The target was an F5/8 type C domain-containing protein from Mamiellaceae.

Target sequence: MTDMASPGAGASVVMATCSDERHPPHNALDEDERSFWVTTGLFPQEIVVKLGKTSQVTKVRTLTANVRKFSLEYCDDDEPIGFKPAFEVELGDKGPARLQTEVHQVNCRAKFLKFVIGSGWGDFASVHRISVF

Starting nanobody, numbered sequentially along its chain: QVQLQESGGGLVQSGGSLRLSCAASRNIEDFLSMGWYRQAPGNQRELVASIIPEDYKKYVDSVKGRFTISRDIAENTVYLQMNSLNPEDTAVYYCKGLLFEGLEFYEYWGKGTQVTVSS

Predicted starting complex, target first:
Amino acid sequence: MTDMASPGAGASVVMATCSDERHPPHNALDEDERSFWVTTGLFPQEIVVKLGKTSQVTKVRTLTANVRKFSLEYCDDDEPIGFKPAFEVELGDKGPARLQTEVHQVNCRAKFLKFVIGSGWGDFASVHRISVF
Amino acid sequence: QVQLQESGGGLVQSGGSLRLSCAASRNIEDFLSMGWYRQAPGNQRELVASIIPEDYKKYVDSVKGRFTISRDIAENTVYLQMNSLNPEDTAVYYCKGLLFEGLEFYEYWGKGTQVTVSS
């Protein structure tokens, strides 16, 4: 099973609504869980990942901390516009600032994926890894 | 092995000012957040002010406009400037820092400094 969100597969971050200099958005894709993208300011915050090619996406895996409301949108156009919903969930509170792996089954054709952090369990959330299958 | 040391507390008359300092034993830029909490007798510890990623500052409503949190990276210190103090601000004030290392989050607390506001 190949991670389509890997830079080696041609994926990249094309937009994020916030960027802390020490914890920028591309850290979510660098395959190093010690690094992370951190939200700043208020919620919601979004990150848009461009896949190397338009692909059928069946599974998304995330490693995060303090995420509460979480949703995924997708787009199969050449431009990241006209996103459609894939899912929206509320993640459990694993306790203060604990890393949490979540796996979501999906069925969408996408070139772009928008990950939306709608709210958190604390003042900010962190995204340590995004994987797409 | 992280230590946080508060200073600057004391007795002050209502309407007065105090400046609290929190010296850290490691680079304060390593912390995801640093902030001040307070606890009055019989109450739970409550957030007063914090600095979170990208130097965003958050305050509890009761201190907005009167308290200012700041940091000095060169001095490795976080400050709380407290103006227009009133007796309801009387509490022990604690410094807190949040760090991520070794794939774990760690909270560090100072021992506290007493602030007493007389009428």
């Amino acid at each position: 099973m190949t991670d389509m969100a890997s830079p080696g597969a041609g994926a990249s971050v094309v937009m994020a609504t916030c960027s802390d200099e020490r914890h920028p958005p591309h850290n979510a894709l660098d395959e190093d869980e010690r690094s992370f993208w951190v939200t700043t300011g208020l919620f919601p915050q979004e990150i848009v990942v461009k896949l190397g090619k338009t692909s059928q996406v069946t599974k998304v895996r995330t490693l995060t901390a303090n995420v509460r409301k979480f949703s995924l949108e997708y787009c199969d156009d050449d431009e990241p516009i006209g996103f459609k919903p894939a899912f929206e969930v509320e993640l459990g509170d694993k306790g203060p600032a604990r890393l949490q792996t979540e796996v979501h089954q999906v069925n969408c054709r996408a070139k772009f994926l928008k990950f939306v952090i709608g709210s958190g369990w604390g003042d900010f959330a962190s995204v340590h890894r995004i994987s797409v299958f | 092995q992280v230590q946080l040391q508060e200073s600057g507390g004391g007795l002050v008359q209502s309407g007065g000012s105090l400046r609290l300092s929190c010296a850290a034993s490691r680079n304060i830029e390593d912390f995801l957040s640093m902030g001040w909490y307070r606890q009055a007798p019989g109450n739970q510890r409550e957030l007063v002010a914090s600095i979170i990623p990208e130097d965003y500052k958050k305050y509890v409503d009761s201190v907005k406009g009167r308290f200012t949190i700041s940091r000095d990276i060169a001095e490795n210190t976080v400050y709380l400037q407290m103006n227009s103090l009133n007796p309801e601000d009387t509490a022990v004030y604690y410094c807190k820092g949040l760090l991520f290392e070794g794939l774990e989050f760690y909270e560090y607390w100072g021992k506290g400094t007493q602030v007493t506001v007389s009428s």

All structures and binding effects described here were computed, and none was measured.

The first mutant, F105Y in CDR3, was predicted to impair binding severely. The binder's Phe105 had rested against a nonpolar patch formed by the target's Ala65, Ala97 and Leu99. Tyrosine added only a hydroxyl, yet the mutant could not be placed reliably on the target. The cost of burying that polar group in this sequence context was one possible reason.

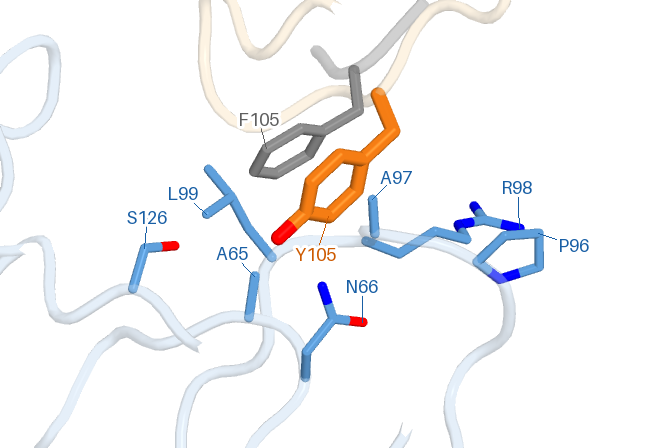
F105Y, overlaid on the baseline pose near target Ala65, Ala97, Leu99 and Ser126, with the old side chain gray, the new one orange and target residues blue. Only one of the repeated predictions is pictured each time, with dashes for its possible hydrogen bonds; the discussion ignores those that don't recur across predictions.

Pairing L98F with F105M was predicted to impair binding. In the baseline, these CDR3 side chains covered the target's Phe124 and the patch around Ala97, respectively. Both replacements were hydrophobic, so a poorer match of shape may have been responsible, but the modelled complex was too uncertain to tell.

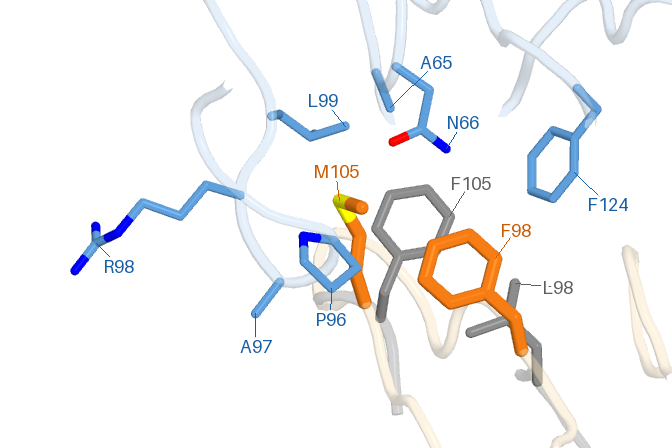
L98F and F105M beside target Ala65, Ala97, Leu99 and Phe124.

A mutant carrying I52R in CDR2 and F100W in CDR3 was also predicted to impair binding. The binder's Arg52 exchanged isoleucine's packing against target Asp123 and Phe124 for a hydrogen bond to the backbone of target Thr39. Its Trp100 kept phenylalanine's contacts with target Arg34, Phe36, Leu99 and His128, and bonded to the Arg34 backbone. Elsewhere, binder Asp30 lost its salt bridge to target Arg22. The new hydrogen bonds apparently did not repay the losses.

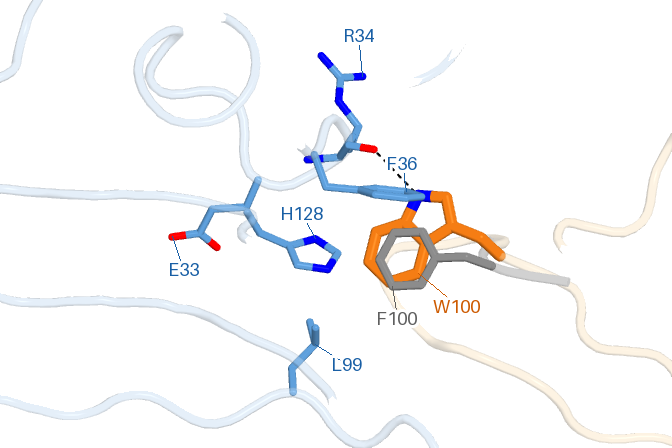
F100W among target Arg34, Phe36, Leu99 and His128.

Together, L32W and F105W were predicted to impair binding sharply. The binder's Leu32, in CDR1, had nestled among the rings of target His23, Phe36 and Phe124. Tryptophan may have been too bulky there or at position 105, although no trustworthy pose emerged to show where the trouble lay.

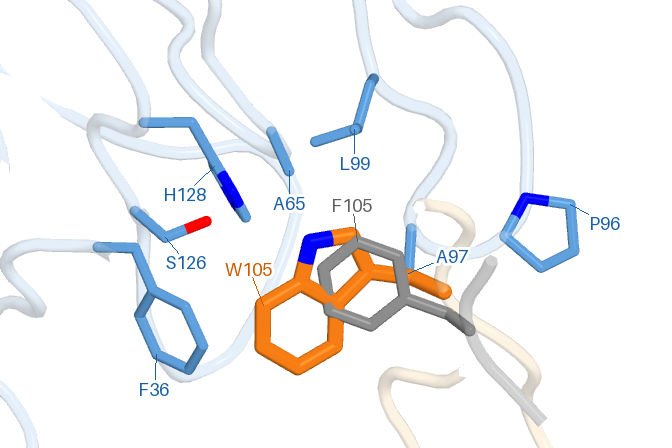
F105W near target Phe36, Ala65, Ala97, Leu99 and His128.

The combination of P53L, F100E and F105I was predicted to impair binding greatly, and left the binder's placement uncertain. Its Pro53, in CDR2, had touched target Val38 and Phe124. The other edits stripped both phenylalanine rings from CDR3 and introduced a charge where one ring had met target Phe36 and Leu99, plausibly weakening the hydrophobic contact.

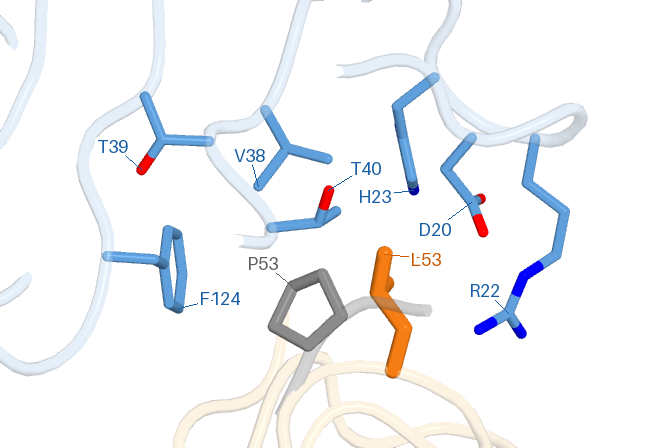
P53L near target Asp20, Val38, Thr40 and Phe124.

L32W with P53V was likewise predicted to impair binding severely. The binder's Leu32 and Pro53 had both leaned on target Phe124, so the edits reshaped two neighbours of the same ring. Crowding was a reasonable guess, but the mutant yielded no dependable complex in which to check it.

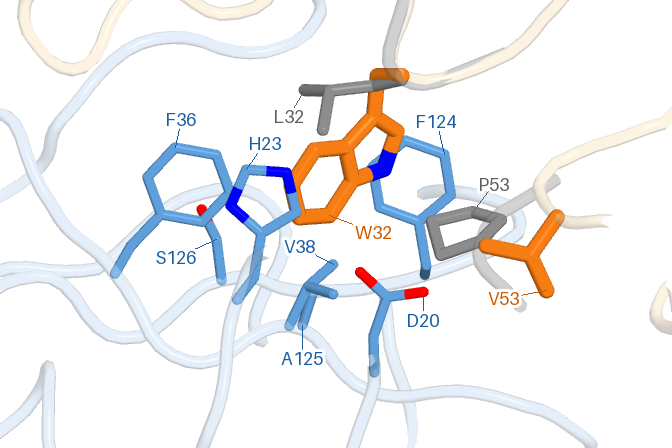
L32W and P53V, overlaid on the baseline pose near target His23, Phe36, Val38 and Phe124.

On its own, the CDR1 edit S33F was predicted to impair binding heavily. The binder's Ser33 had only grazed target Phe124, and with phenylalanine there the model found no convincing arrangement. Light contact from a small residue did not, it seemed, imply room for a large one.

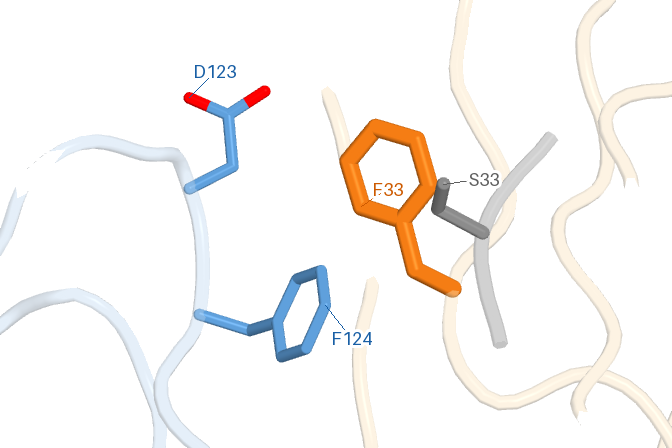
S33F beside target Asp123 and Phe124.

In CDR2, K58V was predicted to improve binding, and this mutant became the baseline. The binder's Lys58 had packed against target Asp123 and formed a salt bridge with it, while valine kept only the packing. Salt bridges often return little once the cost of shedding water is paid, and a compact, less flexible side chain may have supplied the contact more cheaply.

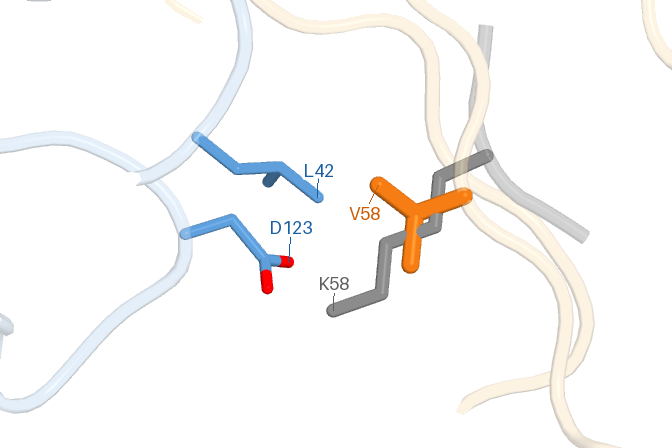
K58V beside target Leu42 and Asp123.

Adding S33F, Y56L and F105Y to that baseline was predicted to impair binding strongly. Beforehand, binder Ser33 had touched target Phe124, binder Tyr56 in CDR2 had lain over target Thr40 and Gly41, and binder Phe105 had held its nonpolar patch. The new contacts could not be established. S33F was a natural suspect given its earlier result, but it was not isolated here.

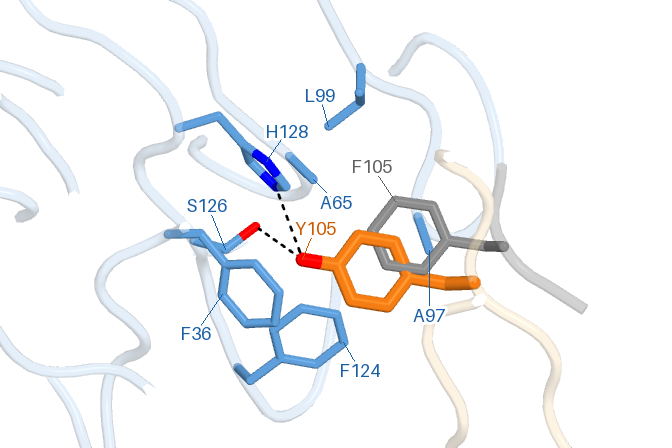
F105Y among target Ala65, Ala97, Leu99, Ser126 and His128.

The mutant with L32Y and Y56V was predicted to impair binding by a wide margin. The binder's Tyr32 kept contact with target Phe36 and hydrogen-bonded to Ser126, but gave up His23 and Phe124. Its smaller Val56 reached target Thr40 and no longer Gly41. Binder Ile52 and Pro53 also lost some packing, suggesting a disturbance that spread beyond the edited sites.

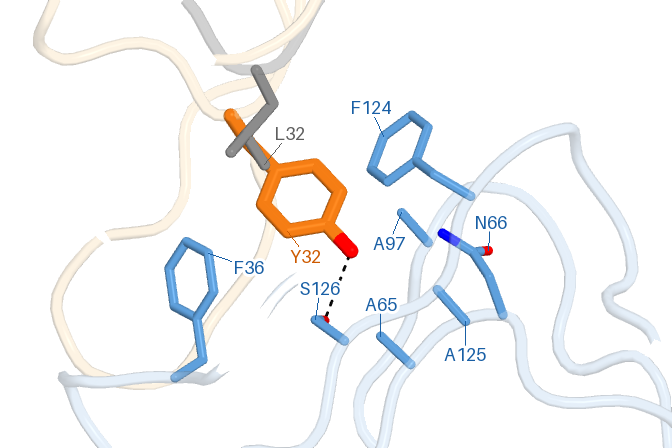
L32Y near target Phe36, Phe124 and Ser126.

V58A was predicted to impair binding drastically. The binder's Val58 had packed against target Asp123, and trimming it to a methyl group left no reliable pose. Taken with lysine and valine, alanine suggested that this position needed some aliphatic bulk more than it needed a charge.

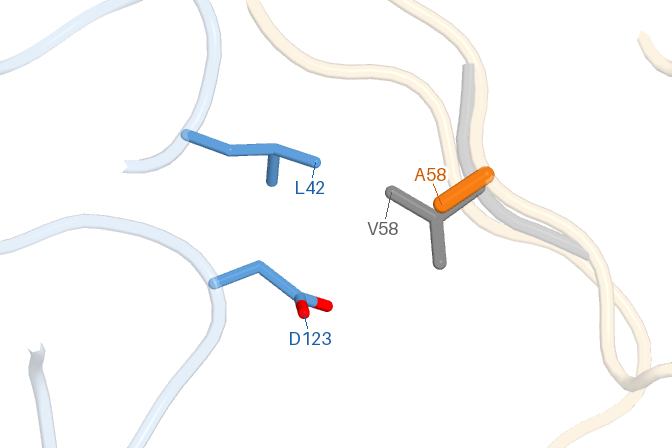
V58A, overlaid on the baseline pose beside target Leu42 and Asp123.

Two CDR2 edits, P53G and Y56F, were jointly predicted to improve binding and were carried forward. The binder's Gly53 gave up proline's packing on target Val38 and Phe124 and merely brushed Asp20, while its Phe56 still covered target Thr40 and Gly41. Binder Leu32 shifted from target His23 to Val38. Binder Glu54 replaced Asp30 as a partner of target Arg22, though it also approached the like-charged target Glu21. Glycine may have let the loop resettle, but the contributions of the two edits could not be separated.

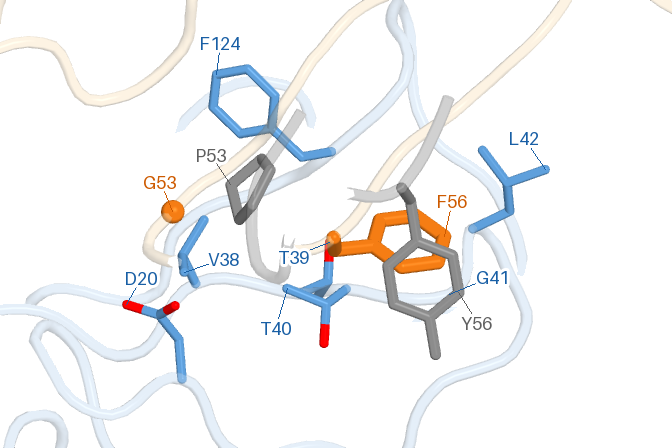
P53G and Y56F near target Asp20, Val38, Thr40, Gly41 and Phe124.

Tried alone on the new baseline, L32Y was predicted to impair binding severely. Tyrosine again hydrogen-bonded to target Ser126 and kept Phe36, at the price of leucine's contacts with Val38 and Phe124. Binder Ile52 also lost its packing on target Asp123, and binder Glu54 its salt bridge. This isolated the edit as unfavourable and suggested that leucine's fit was worth more than an added polar bond.

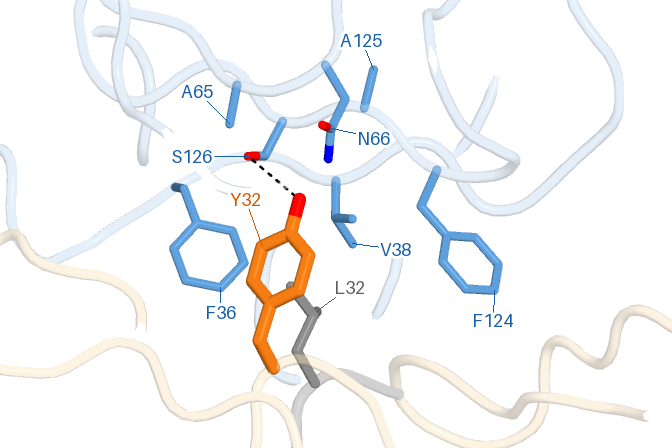
L32Y among target Phe36, Val38, Phe124 and Ser126.

The CDR2 edit I52V was predicted to leave binding essentially unchanged, so the baseline kept isoleucine. Valine, one carbon smaller, stayed against target Phe124 but let go of Asp123. The nonpolar contact with the ring thus appeared to be the more useful part of this position's role.

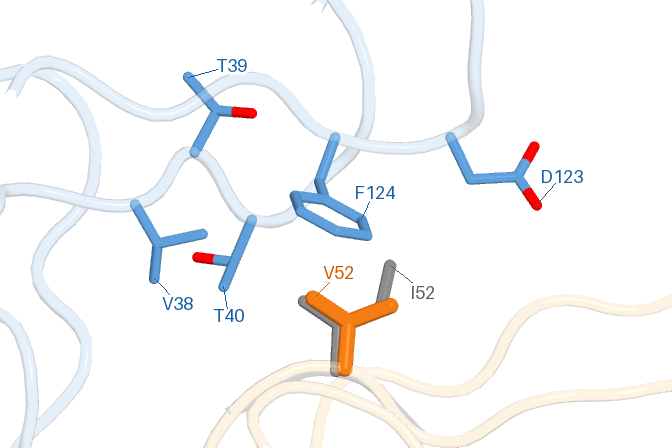
I52V near target Thr40, Asp123 and Phe124.

Combining E29R, E54T and F105Y was predicted to improve binding, and all three edits entered the baseline. In CDR1, the binder's Arg29 forfeited glutamate's salt bridge and scarcely reached target Arg22. Its Thr54 also gave up a salt bridge to that arginine, but kept the backbone hydrogen bond to target Asp20, added another bond to it, and removed the negative charge near target Glu21. Binder Tyr105 retained the nonpolar patch, extended onto target Phe124 and His128, and hydrogen-bonded to Ser126 and His128. Binder Ser33 gained a hydrogen bond to target Asp123. F105Y had been harmful in the starting design, so its effect probably depended on the surrounding sequence, though the companion edits could also have supplied the gain.

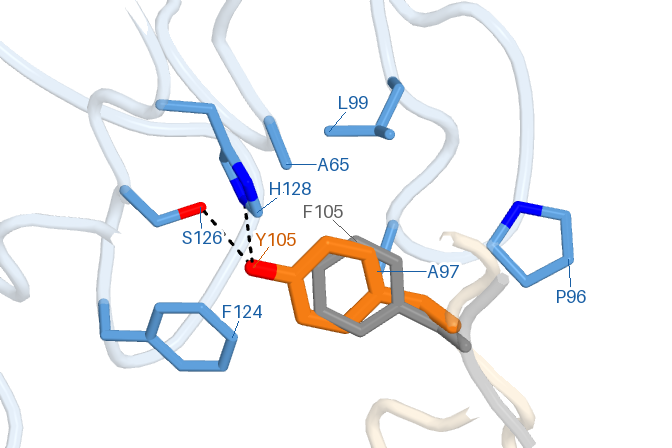
F105Y among target Ala97, Leu99, Phe124, Ser126 and His128.

Introducing I52D and T54D into CDR2 was predicted to impair binding greatly, with no credible bound arrangement. The binder's Ile52 had packed against target Asp123 and Phe124, and its Thr54 had bonded to target Asp20. Both edits put negative charge where the loop had faced acidic residues, making repulsion and lost hydrophobic contact likely explanations.

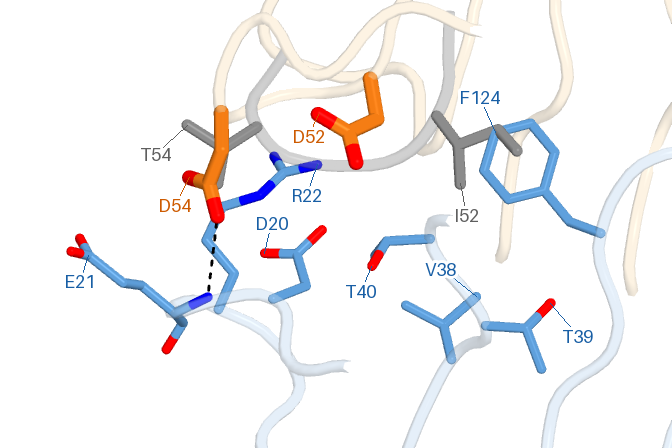
I52D and T54D near target Asp20, Glu21, Thr40 and Phe124.

In CDR3, L98T was predicted to improve binding and was kept. The smaller threonine held on to target Phe124 while releasing Ala97. Binder Phe100 left target Arg34 for Leu99 and Phe124, binder Ile52 gained target Thr40, and binder Tyr105 drew away from target Ala65 and Leu99. Reduced bulk may have let CDR3 settle more closely around target Phe124, although this mix of gains and losses offered no clear explanation.

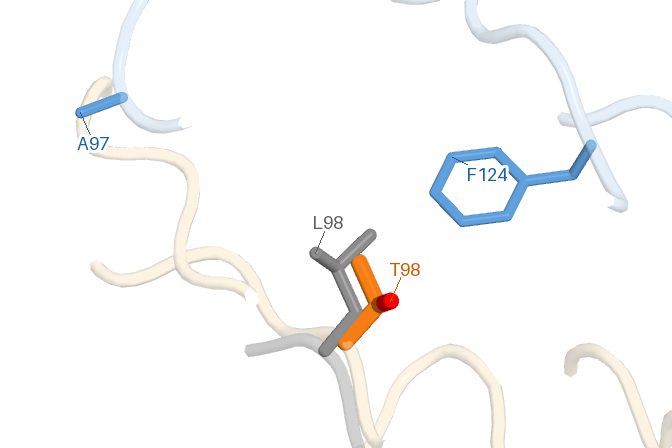
L98T beside target Ala97 and Phe124.

That mutant was the best design overall. It carried E29R, P53G, E54T, Y56F, K58V, L98T and F105Y, which together were predicted to improve binding greatly over the starting nanobody, and its interface was modelled with confidence.

Final sequence: QVQLQESGGGLVQSGGSLRLSCAASRNIRDFLSMGWYRQAPGNQRELVASIIGTDFKVYVDSVKGRFTISRDIAENTVYLQMNSLNPEDTAVYYCKGTLFEGLEYYEYWGKGTQVTVSS

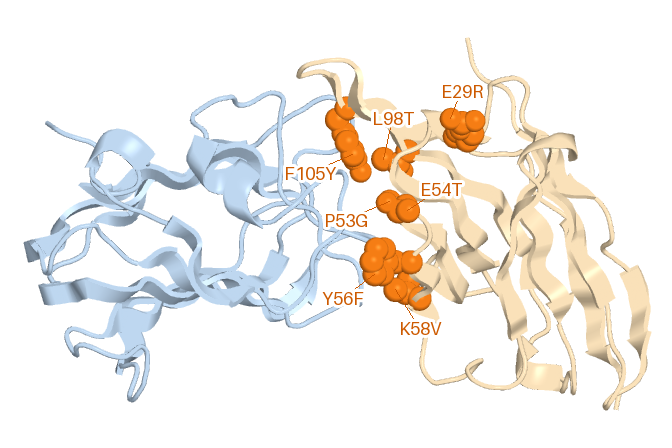
The whole final complex, with the target pale blue, the binder pale orange and the side chains that differ from the start as orange spheres.

Overall, the predictions favoured a binder that surrounded the target's Phe124 with closely fitting side chains. These were leucine at 32, a small serine at 33, isoleucine or valine at 52, a compact threonine at 98, and aromatic rings at 100 and 105. The neighbouring target Asp123 was served without a positive charge, through hydrogen bonds from binder Ser33 and Ser50 and one from framework Tyr37 to its backbone. Binder Tyr105 ended up also packing on target Pro96 and Ala97 and bonding to Asn66, but tyrosine was favoured there only alongside other edits.

Along the rest of CDR2, the preferred combination was glycine at 53, a neutral hydrogen-bonding residue at 54 facing target Asp20, phenylalanine at 56 over target Thr40, and valine at 58, which finally lay against target Gly41 and Leu42. The starting salt bridges appeared dispensable. The predictions went against designs with large aromatics at binder positions 32 or 33, alanine at 58, or paired aspartates at 52 and 54, and against those that gained a hydrogen bond at position 32 or 52 by giving up packing on target Phe124.